The target was a DUF2935 domain-containing protein from an unclassified Cohnella.

Target sequence: MLNSTSIRPWEEHRFWVEILQDHAYFVRDHLAAPETSAIQIAQFHINAFQMLLDHLNEVEQTANHSSQQIIAFSRMVLPVAEGYYQFEGNLQRLRIANKINLNLSPTYLNGTLNENQEYLRILAFTVEGRPPEPLPLVDLMDLWLEDQLGHAILLVNVLDPAEFGARERSERHAQVFRALFTQNEIVRGYLRFTSPNFPVHIKLARDTLESCALIKPSFLDNIQLPSDPPVI

Starting nanobody (VHH), numbered sequentially along the chain: QVQLQESGGGLVQAGGSLRLSCAGSGRTSDIYAMAWFRQAPGKEREFVSSIFLSTGMAVYRDSVKGRFTIARDNAANAVYLQMNSLKPEDTAVYYCAALGKDGYYLYWGQGTQVTVSS

This is the structural model for those sequences.
Amino acid sequence: MLNSTSIRPWEEHRFWVEILQDHAYFVRDHLAAPETSAIQIAQFHINAFQMLLDHLNEVEQTANHSSQQIIAFSRMVLPVAEGYYQFEGNLQRLRIANKINLNLSPTYLNGTLNENQEYLRILAFTVEGRPPEPLPLVDLMDLWLEDQLGHAILLVNVLDPAEFGARERSERHAQVFRALFTQNEIVRGYLRFTSPNFPVHIKLARDTLESCALIKPSFLDNIQLPSDPPVI
Amino acid sequence: QVQLQESGGGLVQAGGSLRLSCAGSGRTSDIYAMAWFRQAPGKEREFVSSIFLSTGMAVYRDSVKGRFTIARDNAANAVYLQMNSLKPEDTAVYYCAALGKDGYYLYWGQGTQVTVSS
């Protein structure tokens, strides 16, 4: 059923606002204690996203994009998502320059910034009461793979060296996601002259889903894939 | 640069009310949200309430919901915090803060003391 219909705007807003709130929690918790200004800004966004989630619970779950409740909610979310995007962008800039004590890599922040940017793209449609245009599969795979690579690398970095098995598995997952990311960029090049349903592209999407199901099961609820094609 | 000036603090009995004001001046066009924080002696500064200037969306700390109301006056570049049913645990220095559109600059006022006697 979900594979044959668009995701409802209520479900899409819940998905993205929860993701952005999770990012804000993670940023707050990985700032060193003396970074009081950045911690307070992260906390500000955590609280704002929570208020948005509470408000979303009052919106009709079956409402379509033209509903005034959905349009009003989209307009309420937009400045919060924009402000958080700018906040993380500045954290990344400072982290690259070694001017902030944050235990998150610039590569991790690329993933969270790209996710925020995708939600901003979606919001540009929903504030006007329009369904968002679908993201091309290669762009969706870039977004998802960068997120998963960032999480796998983060896990490697936080595991105790004595946890050899778990550390080795996390490093192997990071290698798999890095390879899938590279393959997606190769497939992106092929799409200049081939259809988006090319068998290599579909195999990449399937391999990505198999790799991602271990980390964030709710992501699977929001992904729509074509039928499994013949192998290349 | 943004300058923030708080006013309205003071001494009040438990159950009483106060209204805090924060007026902004300078480059206020870069501000997208204004907030109130408070700091009791020996404690960390904590979020109280905020308001998004473009939408009027208000956010509250759980312990003040239903008792405090934040409001904006965009023409005056000001925000107000109406504090009702005050409790001794609300005693703190209350700071106005403004968050710029770049998401990193948190401009602070000098603070205003609120004391709630039992």

Every structure and binding outcome described here was computed, and none was measured.

The first mutant combined Ser50Tyr and Ser54Ile in the nanobody's CDR2 with Lys101Thr in CDR3, and its predicted binding was much weaker than the starting design's. Ser50 had rested against target Phe44, while Ser54 and Lys101 only grazed target Pro79 and Gln86. The mutant could not be placed reliably on the target. Tyrosine may have been too large beside Phe44, but the effects could not be separated.

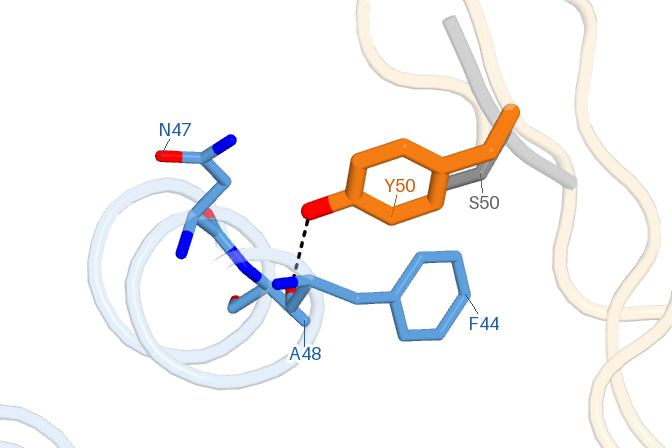
Ser50Tyr is shown with the old side chain in gray, the new one in orange, and target Phe44, Asn47 and Ala48 in blue. Only one of the repeated predictions is pictured each time, with dashes for its possible hydrogen bonds; the text counts only contacts that most of the models share.

Val59Leu in CDR2, with Leu99Thr and Tyr104Arg in CDR3, was predicted to be strongly deleterious. In the parent, Val59 lay against target Asn47, Ala48 and Met51, Leu99 against target Ile41 and Phe44, and Tyr104 against target Asn90 and Leu94. No dependable pose emerged, perhaps because both CDR3 mutations brought more polar groups to largely hydrophobic surfaces.

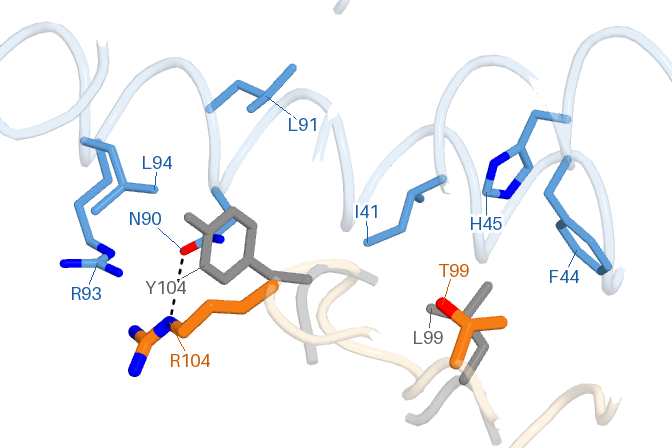
Tyr104Arg and Leu99Thr are shown with target residues including Ile41, Phe44, Asn90 and Leu94.

Ala35Met in CDR1 was expected to help, and this mutant became the parent. Alanine had made no consistent contact, whereas methionine reached target Phe44, and its flexible thioether plausibly suited the aromatic ring. Elsewhere, binder Met57 gained target Met51, while binder Phe47 and Val59 eased away from target Asn47 and Ala48, respectively.

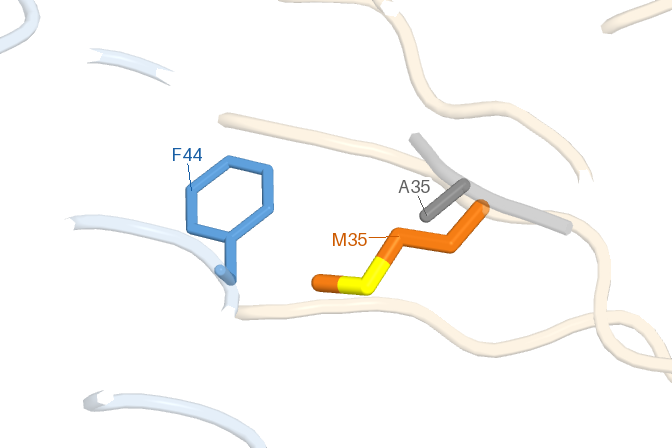
Ala35Met is shown beside target Phe44.

With Tyr104Ile in CDR3, predicted binding was stronger, and the mutation was carried forward. Tyrosine had leaned on target Asn90 and Leu94. Isoleucine settled among target Phe87, Leu91, Leu94 and Ile100, and a backbone hydrogen bond formed to target Ser37. The compact, branched side chain probably fitted this hydrophobic cluster better than the long phenol.

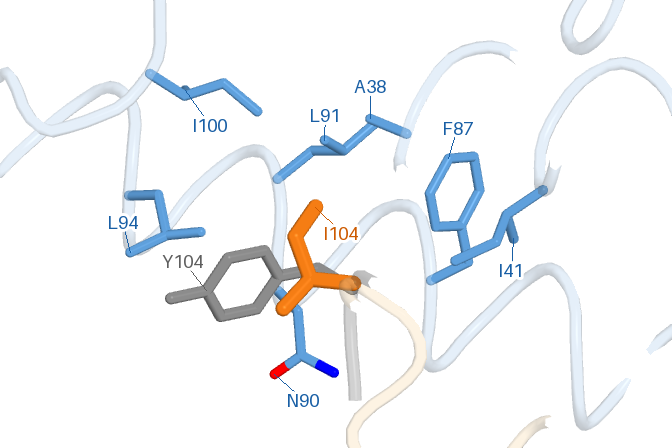
Tyr104Ile is shown with target residues including Phe87, Asn90, Leu91, Leu94 and Ile100.

Met57Phe in CDR2 was predicted to be deleterious, so methionine stayed. The ring kept methionine's contacts with target Ala48, Met51, Leu52 and Met76 and added Val80, so the contacts alone did not explain the result. A flexible chain may have conformed to this patch better than a rigid ring.

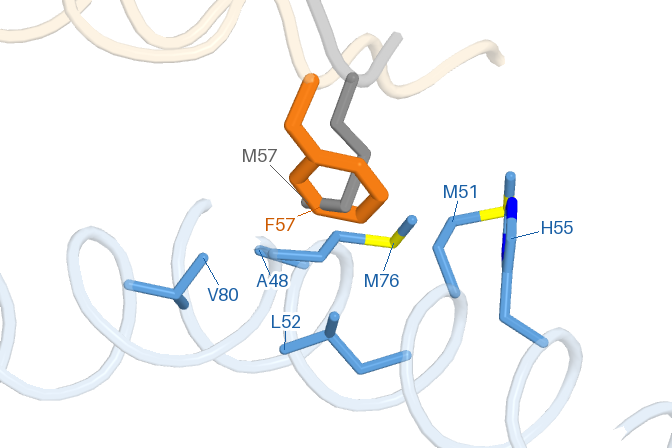
Met57Phe is shown among target Ala48, Met51, Leu52, His55, Met76 and Val80.

Thr55Ile, also in CDR2, was predicted to be neutral and was not kept. Isoleucine preserved threonine's contact with target Pro79 and reached target Met76. However, binder Met57 lost Met76, and binder Phe52 exchanged target Ala48 for Pro79, suggesting that packing had mostly been redistributed.

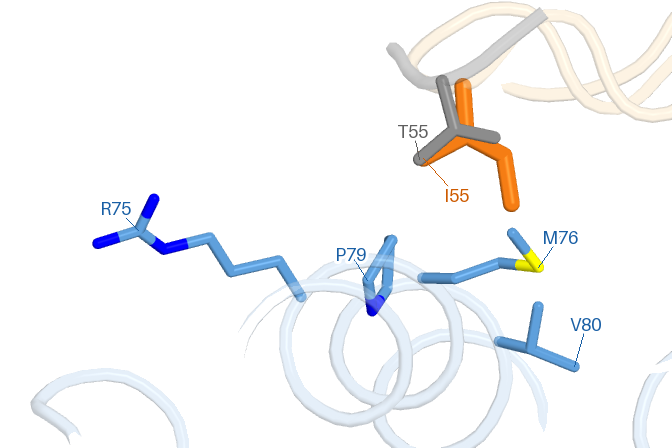
Thr55Ile is shown beside target Arg75, Met76, Pro79 and Val80.

The CDR3 combination Asp102Leu, Gly103Leu and Leu106Val was expected to hurt considerably. Position 102 kept its backbone hydrogen bond to target Asn90, and Leu103 found new packing against target His45, Gly83 and Phe87. But positions 104 and 106 both lost their backbone hydrogen bonds to target Ser37, and Ile104 withdrew from target Leu91 and Leu94. The new packing apparently could not compensate for unseating that part of the loop.

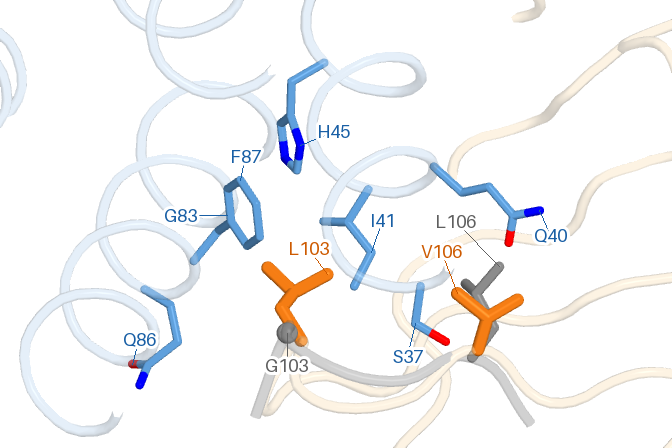
Leu106Val and Gly103Leu are shown with target residues including Ser37, Ile41, His45, Gly83 and Phe87.

Tyr105Pro alone, in CDR3, made predicted binding much weaker. Tyrosine had rested on target Ser37, whereas proline found no lasting partner. Neighbouring Ile104 lost its backbone hydrogen bond to Ser37 and its contact with target Ile100. Proline restricts the backbone, which may have been incompatible with the way the loop sat in this parent.

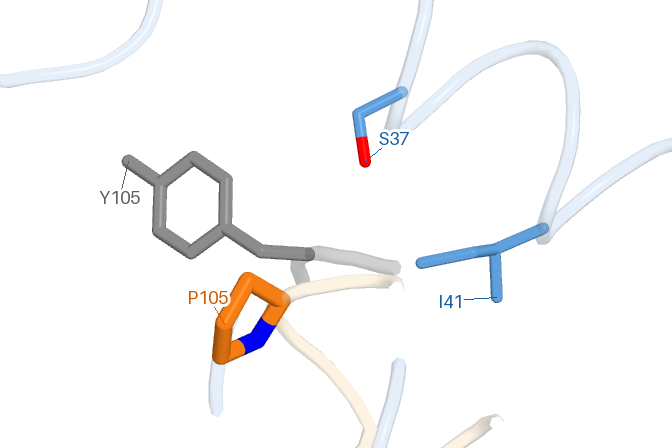
Tyr105Pro is shown near target Ser37 and Ile41.

Ala58Leu and Val59Ala in CDR2, together with Asp102Thr in CDR3, were predicted to be highly deleterious. Positions 58 and 59 only brushed the surface around target Met51 before and after, and the backbone hydrogen bond from 102 to target Asn90 survived. Binder Ile104 lost target Ile100, but these modest changes did not readily account for so large an effect.

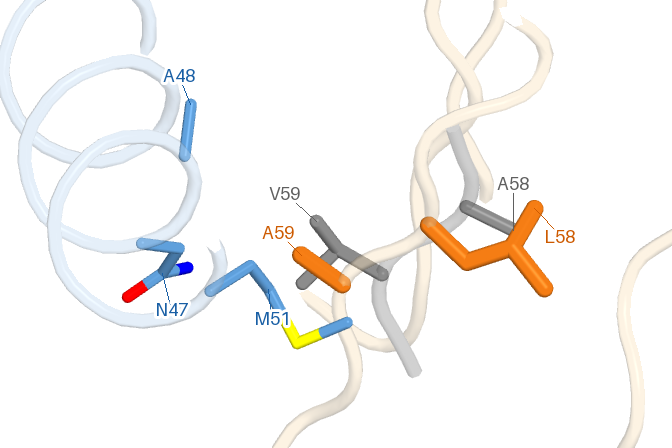
Val59Ala and Ala58Leu are shown with target Asn47, Ala48 and Met51.

For the mutant carrying Met57Leu, Ala58Thr and Tyr105Pro, predicted binding was far weaker than the parent's. Met57 had spanned target Ala48, Met51, Leu52 and Met76, but leucine retained only Met76, and Thr58 remained peripheral. Pro105 made no stable contact, and binder Ile104 and Leu106 lost their backbone hydrogen bonds to target Ser37. Since Tyr105Pro alone had been very unfavorable, the cost of the CDR2 mutations was uncertain.

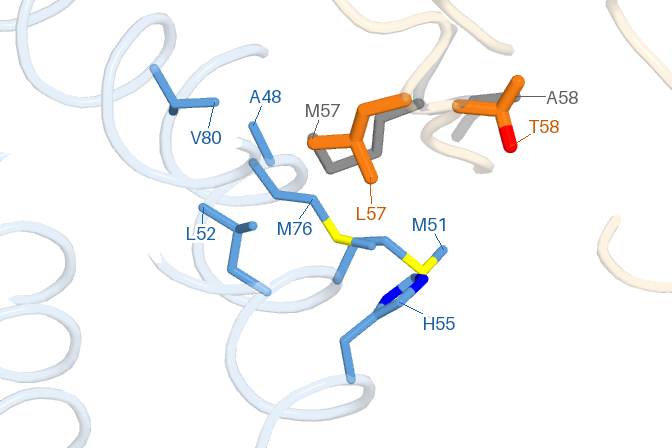
Met57Leu and Ala58Thr are shown with target residues including Ala48, Met51, Leu52 and Met76.

Leu99Gln in CDR3 was expected to hurt badly. Leucine had covered target Ile41 and Phe44, while glutamine held only Ile41, and binder Ala33 also lost Phe44. A polar amide was probably a poor substitute for hydrocarbon against these nonpolar side chains.

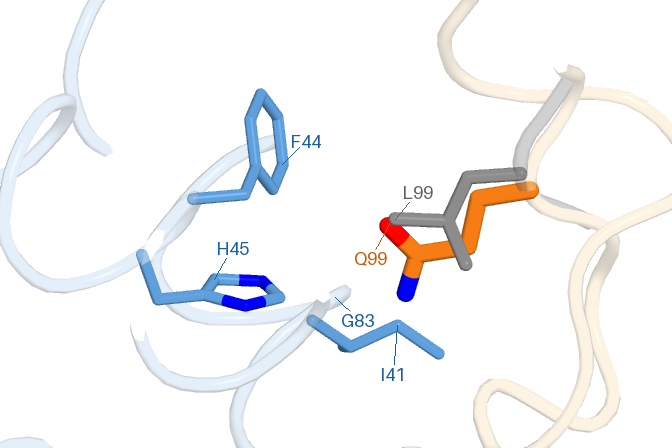
Leu99Gln is shown with target Ile41, Phe44, His45 and Gly83.

Combining Ser54Trp in CDR2 with Ile104Ser and Tyr105Leu in CDR3 greatly weakened predicted binding. Tryptophan made firmer contact with target Pro79 than serine had, but Leu105 gave up tyrosine's contact with target Ser37. Ser104 lost both the backbone hydrogen bond to Ser37 and the target's Phe87, Leu91, Leu94 and Ile100 cluster. Vacating that cluster was a likely contributor, although it was not tested alone.

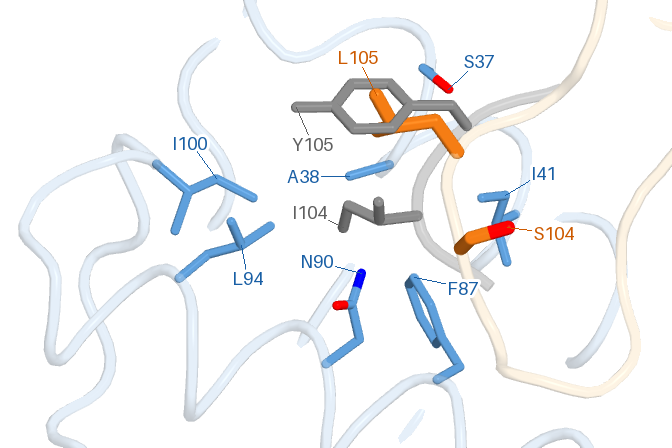
Ile104Ser and Tyr105Leu are shown with target residues including Ser37, Ile41, Phe87, Leu94 and Ile100.

Phe52Tyr in CDR2 was predicted to be beneficial and joined Met35 and Ile104 in the parent. The ring retained target Phe44, Ala48 and Val80 and added Pro79, while binder Met57 also reached Val80. No hydrogen bond appeared for the new hydroxyl, so the gain may have come from better seating of the ring.

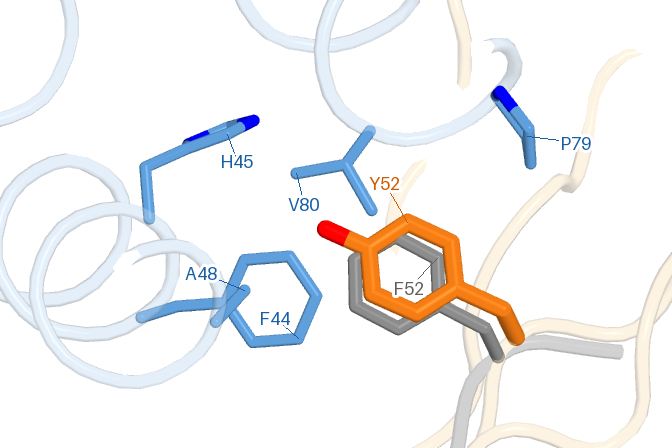
Phe52Tyr is shown among target Phe44, His45, Ala48, Pro79 and Val80.

The reversion Met35Ala, combined with Ala58Met and Tyr105Pro, gave stronger predicted binding, and all three were kept. Position 35 lost target Phe44, Met58 merely skimmed target Met51 as alanine had, and Pro105 sat against target Ile41, which tyrosine had only grazed. The nanobody also shifted on the target. In CDR1, Tyr32 and Ala33 released target Gly83 and Phe44, respectively. In the framework, Glu44 met target Thr36, while Phe47 took up target Phe44 and made a backbone hydrogen bond to target Gln40. The new pose may explain why a previously harmful proline was accommodated and a previously helpful methionine was dispensable, but no single mutation could be credited.

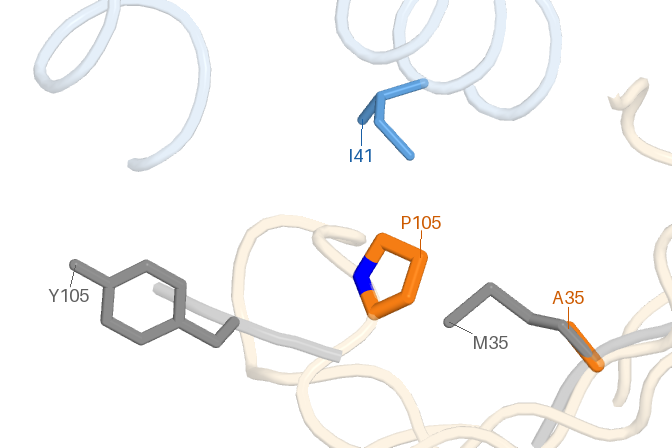
Tyr105Pro and Met35Ala are shown with target Ile41, with the old binder laid onto the new pose.

That mutant was the best design overall, with predicted binding far stronger than at the start. It differed from the starting nanobody by Phe52Tyr, Ala58Met, Tyr104Ile and Tyr105Pro.

Final sequence: QVQLQESGGGLVQAGGSLRLSCAGSGRTSDIYAMAWFRQAPGKEREFVSSIYLSTGMMVYRDSVKGRFTIARDNAANAVYLQMNSLKPEDTAVYYCAALGKDGIPLYWGQGTQVTVSS

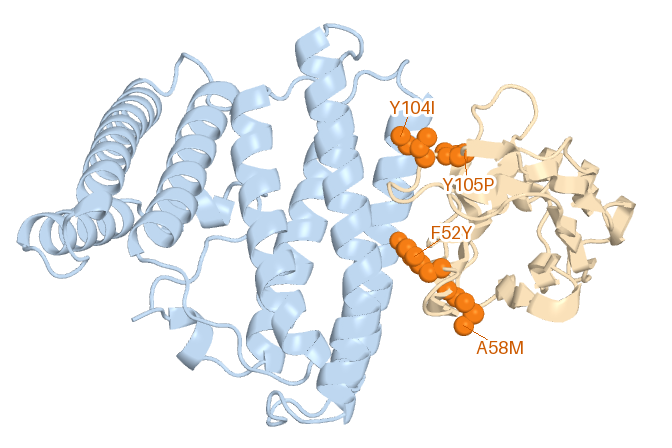
The whole final complex is shown with the target in pale blue, the binder in pale orange, and side chains that differ from the start as orange spheres.

Overall, the predictions favored a binder that enclosed target Phe44 in largely hydrophobic packing, supplied in the final design by Phe47, Ser50, Tyr52, Val59 and Leu99. They preferred leucine to polar glutamine at binder position 99, tyrosine to phenylalanine at 52, and flexible methionine to phenylalanine at 57, facing target Ala48, Leu52, Met76 and Val80. Polar contacts completed the modelled interface: binder Asp102 hydrogen-bonded to target Asn90 and, through the backbone, to His45, while binder Lys65 formed a salt bridge with target Asp54.

Other preferences appeared to depend on the pose. Before the shift, the predictions favored methionine at binder position 35, isoleucine at 104 and intact CDR3 backbone hydrogen bonds to target Ser37. Afterwards, Ile104 was no longer among the main contacts, and Pro105 covered target Ile41, having been favored only alongside Met35Ala and Ala58Met. The predictions argued against polar replacements at hydrophobic contacts, and against added bulk or backbone rigidity that cost CDR3 its existing hold.